The binder in this run covers a patch of the bacterial Immunity protein 10 made of a sheet of strands and the loops and short helices around it. The surface mixes tyrosines and aliphatic side chains with many acidic and amide groups. The starting design is a 71-residue minibinder.

Target sequence: MKIELEIKTINISDNIDDGYKMISFGDNEIEENIENYVIIQRANAFDSQDEKLGMNNYYIEYNDQSNSGYGACEKIVLDNNILDFIFPVKKEIDISEIILKLDLKKYDKEKLINYLQIILGNSFEIKN

Starting binder sequence: MYLRKEENGKVFLFQITKPFNLLHIIVYDENGRKLGQTDRIYLSDFASEEDVDEYIDEKVEELMEEFAKRQ

Here is the predicted structure of the unmutated complex.
Amino acid sequence: MKIELEIKTINISDNIDDGYKMISFGDNEIEENIENYVIIQRANAFDSQDEKLGMNNYYIEYNDQSNSGYGACEKIVLDNNILDFIFPVKKEIDISEIILKLDLKKYDKEKLINYLQIILGNSFEIKN
Amino acid sequence: MYLRKEENGKVFLFQITKPFNLLHIIVYDENGRKLGQTDRIYLSDFASEEDVDEYIDEKVEELMEEFAKRQ
Repeated sequence: MKIELEIKTINISDNIDDGYKMISFGDNEIEENIENYVIIQRANAFDSQDEKLGMNNYYIEYNDQSNSGYGACEKIVLDNNILDFIFPVKKEIDISEIILKLDLKKYDKEKLINYLQIILGNSFEIKN
Repeated sequence: MYLRKEENGKVFLFQITKPFNLLHIIVYDENGRKLGQTDRIYLSDFASEEDVDEYIDEKVEELMEEFAKRQ
């Protein structure tokens, strides 16, 4: 299944006290009215337990636990204003792709790209 | 990020996320397998950050008891 969202709100959180970085993408300008969201986050440091559990990577969540996981995407591509999360093809998982249509005129594009690179690491690619 | 908790020799991991005005808690077993999650909880329904913290503590305990009984 392909998910396509028009993103109205982007929030970047660099939470030193909790030890992670996070970007939230929401489908409404008013946070209380957001129905669909994507978050990505990465811990500032990993320990041996994180590695043992496969949690030594970025985390992605779309709405609930059935659409969440660590390092779950095959790749993530930013092409102009389109942020495209591509998932491995599996019959057990309904989602094959999440496409976020961003309005980057309202946001600091350089800051967003910097945090995308930090959080997503080697899975992230910029086309244009 | 997750909180590690133990009850009756059973280990649970709690991942707490706050996307926008939402609070979401996911429960894992000691092997990282997802056991369950909270329904949508709205941060705007709380009067303070302290009330959110108290709710998280209570919910974590409630979920531990529930899943410890199932195992």

All structures and binding effects here are computed rather than measured, so they could be mistaken. Each trial modifies the running best, initially the starting design, and every substitution is in the binder.

## Trial 1: R4->Q, Q15->A, K34->H

In strand 1, R4 grazes target Q49. In strand 2, Q15 rests on target Y59 and hydrogen-bonds to Y70, while loop residue K34 bonds to target Q65 and S68. After these substitutions, predicted affinity is far lower. No reliable bound arrangement emerges, so the cause cannot be traced. The starting design stays.

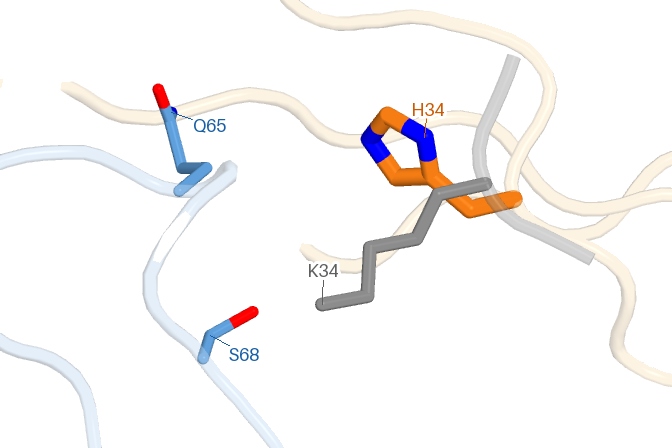
K34->H near target Q65 and S68, with the old side chain gray, the new one orange and target residues blue. Dashes in these pictures mark polar contacts in a single prediction; the text counts only contacts that most of the models share.

## Trial 2: M1->G, F20->L, H24->R

M1 touches target Y20 and A43. Loop residue F20 nestles among target T9, N11, S24, F25, G26, E31, I34 and Y37, and H24, in strand 3, hydrogen-bonds to target E61. This form is predicted to grip far less tightly and is dropped. Its placement is again uncertain. Losing the well-surrounded F20 ring is a plausible cause, though not an isolated one.

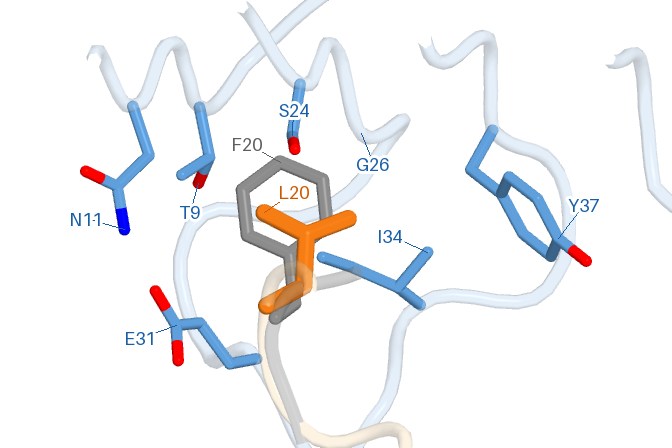
F20->L among target T9, N11, S24, G26, E31, I34 and Y37.

## Trial 3: Y2->P, H24->R, I26->L

Y2 hydrogen-bonds to target D50 and leans on M55. In strand 3, H24 contacts target E61 and D64, and I26 meets Q65. The modelled hold becomes much tighter, making this the running best.

P2 keeps target M55 and bonds to Q49 through its backbone. R24 forms a salt bridge with target D64 and bonds to the N63 backbone. L26 still meets target Q65, which gains a bond from the backbone of binder V27. A long cation should suit this acidic loop, but the substitutions share the credit.

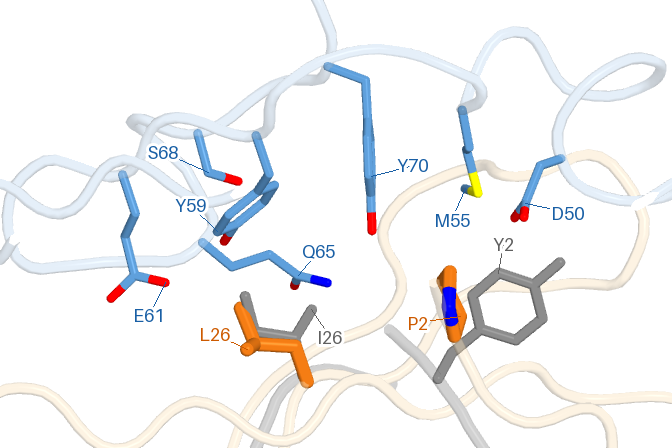
Y2->P and I26->L near target D50, M55, Y59, E61 and Q65.

## Trial 4: M1->G

The N-terminal M1 now lies against target A43 and D50. The prediction is that glycine enhances binding, and it is carried forward. G1 makes a backbone hydrogen bond to target D50, perhaps because shedding the side chain lets the terminus approach the acid.

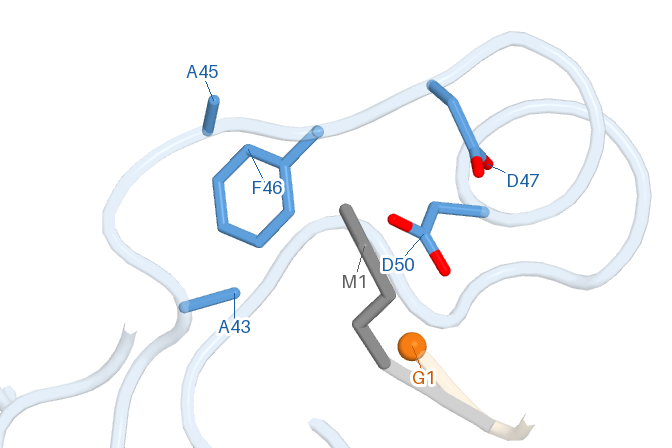
M1->G beside target A43, D47 and D50.

## Trial 5: F20->N

F20 fills the hollow lined by target T9, N11, S24, F25, G26, E31 and I34. Introduced into the running best, asparagine produces a large predicted loss in binding and is rejected. N20 hydrogen-bonds to target S24 but retains packing only with I34. Polar bonds apparently cannot replace a broad ring here, and the smaller leucine in trial 2 fits that reading.

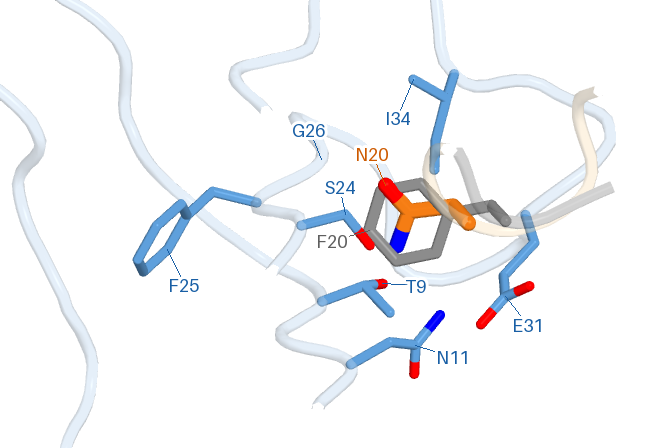
F20->N among target T9, N11, S24, F25, G26, E31 and I34.

## Trial 6: P2->T

P2 sits against target M55, its backbone bonded to Q49. After P2->T, computed affinity is lower, so proline stays. T2 reaches both target residues, but binder G1 loses its bond to target D50. Proline's rigid ring may help position the terminus.

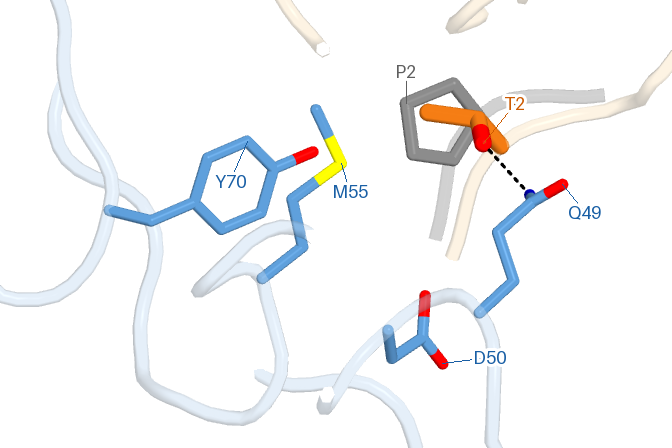
P2->T near target Q49, D50, M55 and Y70.

## Trial 7: R24->Q, K34->N, L35->G

R24 bonds to the target N63 backbone, K34 bonds to the backbone at Q65 and S68, and L35, in strand 4, brushes Q65. This form is expected to grip much less tightly and is discarded. Q24 keeps the N63 bond and adds one to target Y37, but N34 hardly reaches Q65 and G35 has no lasting contact. Removing positive charge and reach beside an acidic loop is a likely cost.

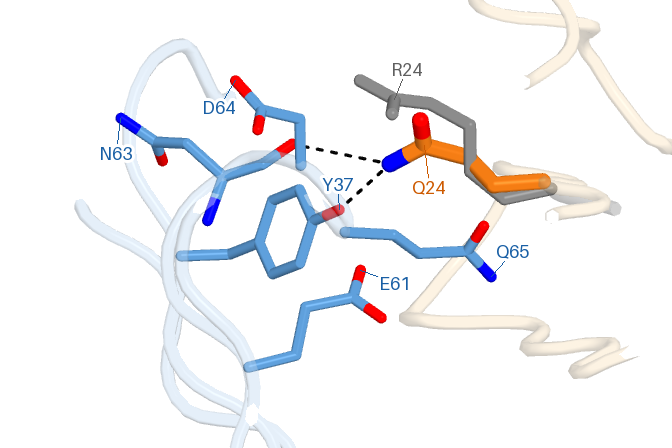
R24->Q near target Y37, E61, N63 and D64.

## Trial 8: Y28->F, K34->E, Q37->L

Y28, in strand 3, touches target M55. K34 and strand 4's Q37 both hydrogen-bond to the target Q65 backbone. The predicted hold is much looser, and the running best stands.

F28 adds contact with target Y70, but E34 only skims S66 and L37 just rests on D64. Binder V27 and G36 also lose their backbone bonds to target Q65. Neither glutamate nor leucine can donate a side-chain hydrogen bond, which probably loosens this loop's attachment.

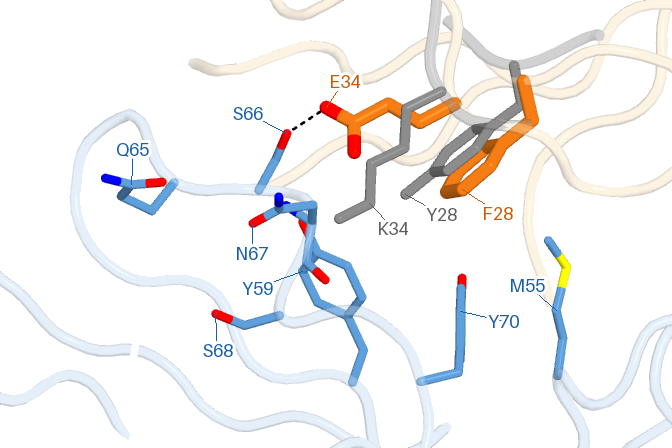
K34->E and Y28->F near target M55, Q65, S66, S68 and Y70.

## Trial 9: G36->A

G36, in strand 4, bonds to target Q65 through its backbone. Alanine is predicted to do essentially nothing to binding and is not adopted. The bond survives, and there seems to be room for a methyl group.

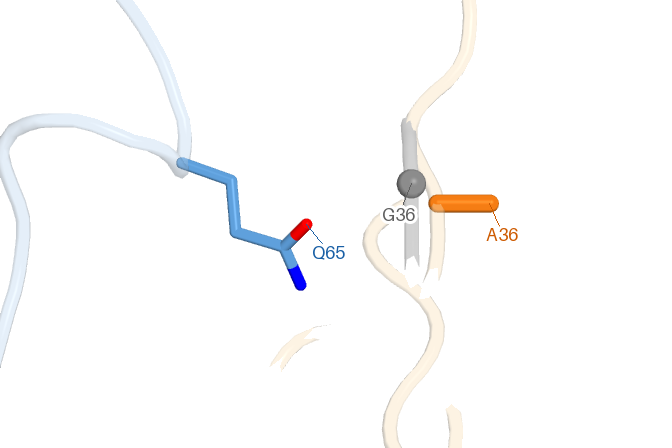
G36->A beside target Q65.

## Trial 10: L26->V

L26 lies against target Q65. Placed in the running best, valine produces a large computed loss in binding, so leucine stays. V26 still touches Q65, but the backbone bonds from binder V27 and G36 to that residue disappear. A shorter side chain, branched close to the backbone, may seat the target loop poorly.

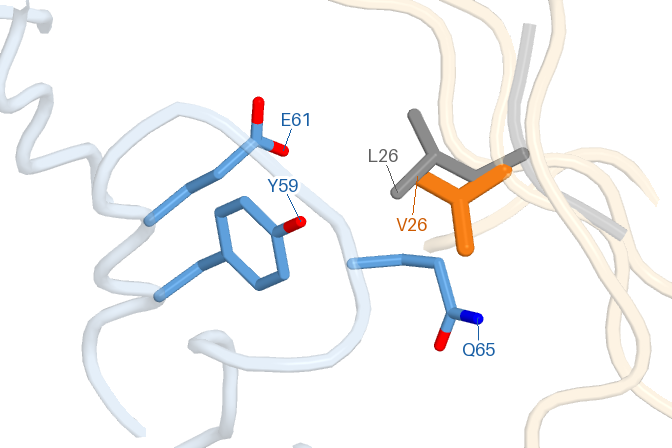
L26->V near target Y59, E61 and Q65.

## Trial 11: L13->A, Q15->E, E30->H

In strand 2, L13 touches target Q49, and Q15 contacts Y59 and Y70. Loop residue E30 grazes target L53. After these substitutions, predicted affinity is far lower, and none is kept.

A13 loses contact and H30 remains marginal, although E15 hydrogen-bonds to target Q41 and Y70. The lost packing, or a new negative charge facing an acidic target, could outweigh those bonds.

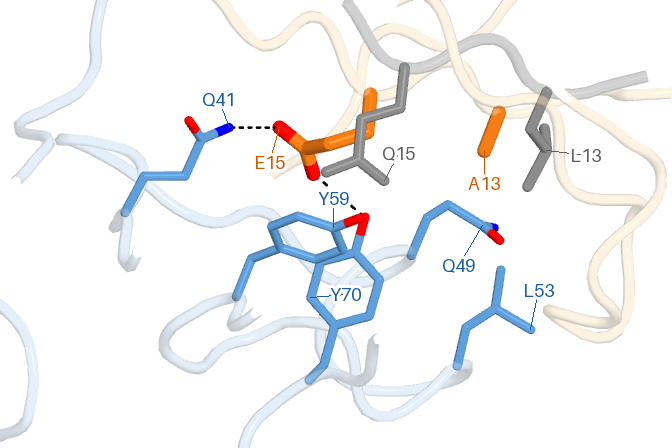
Q15->E and L13->A near target Q41, Q49, L53, Y59 and Y70.

## Trial 12: Q15->V, Q37->L, R40->F

Q15 hydrogen-bonds to target Y70, Q37 to the Q65 backbone, and loop residue R40 to the E35 backbone. This form grips far less tightly in the prediction and is set aside. V15 lies against target Y59 and Y70, L37 touches Q65, and F40 finds no stable partner. The side-chain hydrogen bonds are gone, and hydrophobic contact seems a poor exchange.

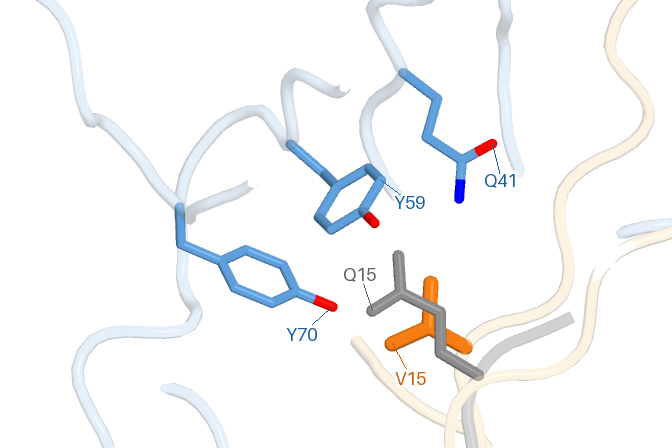
Q15->V near target Q41, Y59 and Y70.

## Trial 13: R24->S

R24 reaches the backbone of target N63. With serine, the modelled hold is much looser, so arginine remains. S24 makes no lasting contact, and binder P2, V27 and G36 lose their backbone bonds to the target. Arginine's length and charge probably help seat the wider interface.

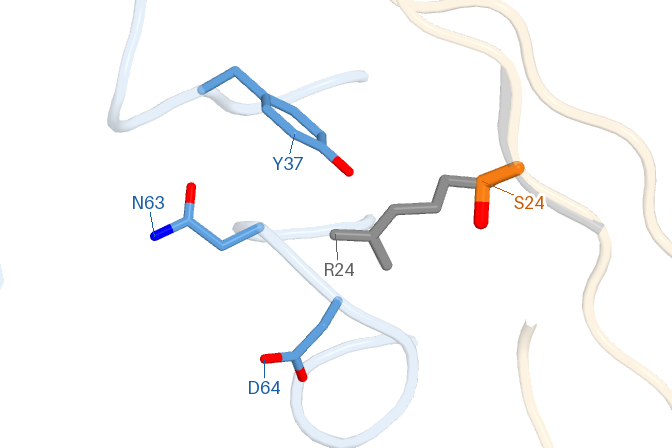
R24->S near target Y37, N63 and D64.

## Trial 14: L13->F, Q15->K, L26->F

L13 meets target Q49, Q15 contacts Y59 and Y70, and L26 meets Q65. Together, these substitutions are predicted to enhance binding, giving a new running best.

F13 extends to target L53, K15 bonds to Q41 as well as Y70, and F26 spreads across E61, D64 and Q65. Binder T17 gains a bond to target E61, while G1 loses its bond to D50. Fuller packing and added positive charge are both plausible contributors.

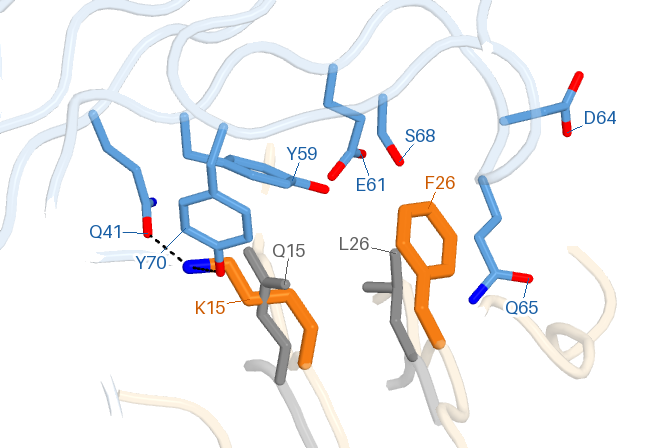
L26->F and Q15->K near target Q41, Y59, E61, D64, Q65 and Y70.

## Trial 15: N21->K

Loop residue N21 touches target E32. Introduced here, lysine produces no net change in predicted binding and is not retained. K21 lies against target E31 and E32 without forming a salt bridge, so merely placing a cation near acids appears insufficient.

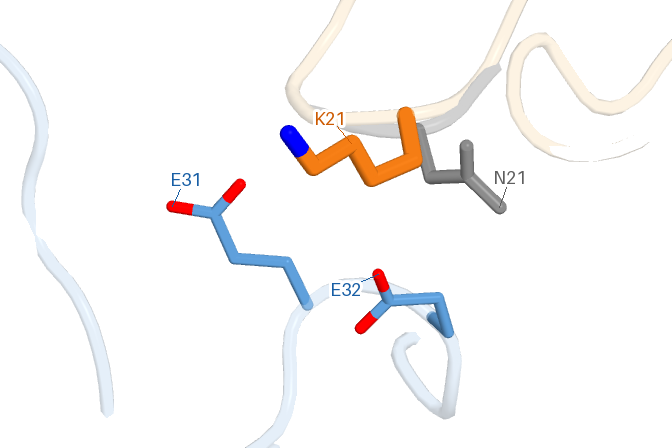
N21->K beside target E31 and E32.

## Trial 16: F13->L, K15->Q, E61->K

F13 covers target Q49 and L53, and K15 bonds to Q41 and Y70. The binder's own E61, in its helix, makes no steady contact. After these substitutions, computed affinity is about the same, and the running best is unchanged.

L13 now only grazes the target, Q15 keeps the Y70 bond, and K61 stays out of contact. This suggests that F26 supplied much of trial 14's gain, although the charge reversal at position 61 could mask a loss.

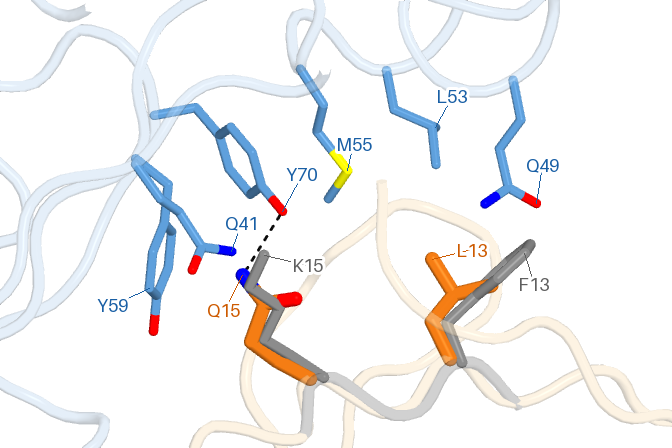
K15->Q and F13->L near target Q41, Q49, L53, Y59 and Y70.

## Trial 17: T17->S, P19->G, F26->L

T17, in strand 2, touches target I39 and bonds to E61. Loop residue P19 rests on target Y37, and F26 spans E61, D64 and Q65. This form is predicted to grip less tightly and is dropped.

S17 keeps its bond but leaves I39, G19 makes only glancing contact, and L26 retreats to Q65. Binder R24 also loses its salt bridge to target D64. Each substitution removes bulk, so thinner packing is a likely cause.

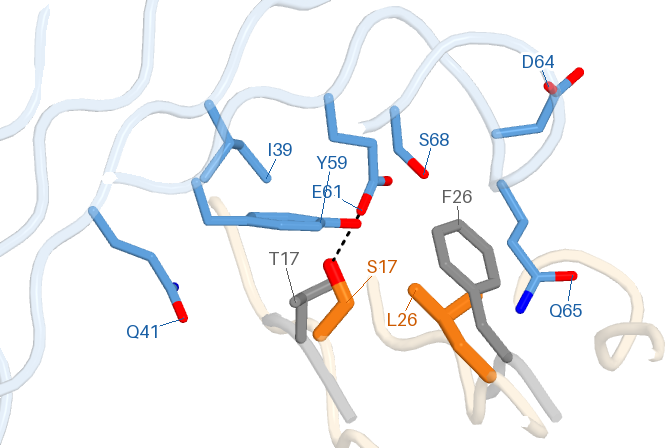
F26->L and T17->S near target I39, E61, D64 and Q65.

## Trial 18: N31->F

Loop residue N31 brushes target L53. With phenylalanine, the expected hold is neither tighter nor looser, and asparagine stays. F31 is just as peripheral, so the ring presumably has little to bury against.

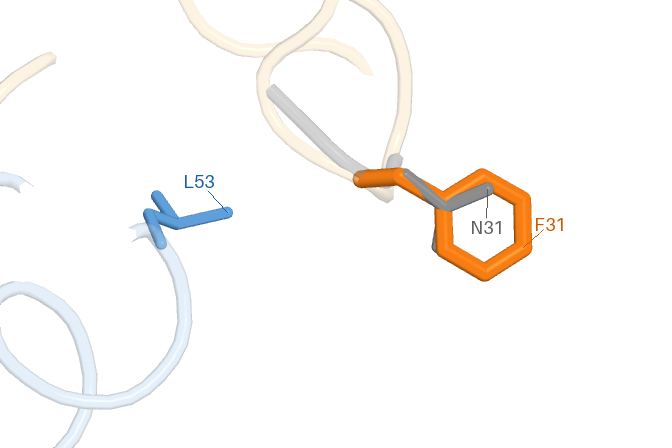
N31->F beside target L53.

## Trial 19: G36->V

G36 offers target Q65 a backbone hydrogen bond. Valine is predicted to leave binding about the same and is not adopted. V36 gives up that bond and leans on target S66, to whose backbone binder K34 now bonds. The new contacts may offset the lost one.

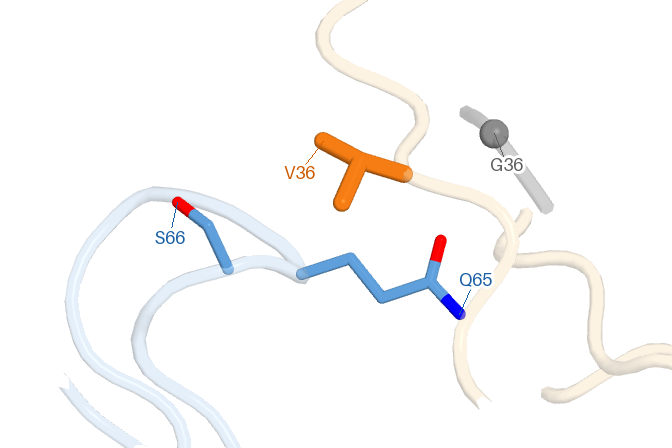
G36->V near target Q65 and S66.

## What this target wants from a binder

The best design overall comes from trial 14, and its predicted binding is far stronger than the starting design's. It carries M1->G, Y2->P, L13->F, Q15->K, H24->R and I26->F.

Final binder sequence: GPLRKEENGKVFFFKITKPFNLLRIFVYDENGRKLGQTDRIYLSDFASEEDVDEYIDEKVEELMEEFAKRQ

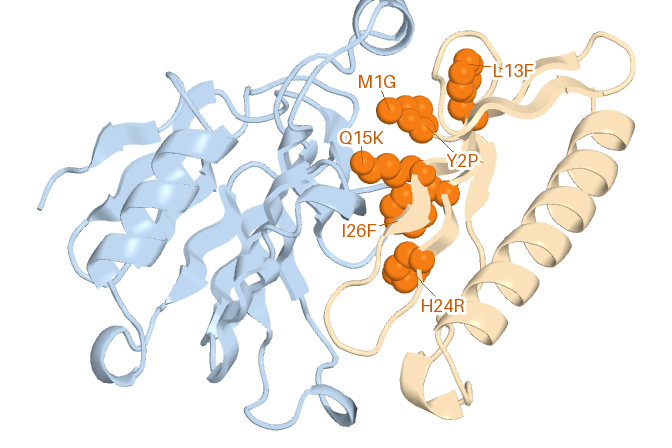
The final complex, with the target pale blue, the binder pale orange and side chains that differ from the start as orange spheres.

The predictions favor phenylalanine at binder position 20, filling the hollow around target F25 and I34, and arginine at 24, reaching target N63 and D64. Position 26 appears to want a large hydrophobic side chain against target E61, D64 and Q65, with phenylalanine in the best design. Glycine and proline suit the first two positions, near target Q49 and D50.

Evidence from combined substitutions also favors keeping the hydrogen-bond donors K34, Q37 and R40, lysine or glutamine at 15 facing target Y70, and the packing of T17 and P19. Binder positions 21, 31 and 36 tolerate the replacements tried, with no predicted gain. The predictions argue against shrinking positions 20, 24 or 26 and, less directly, against adding acids at the interface or trading hydrogen-bonding side chains for hydrophobic ones.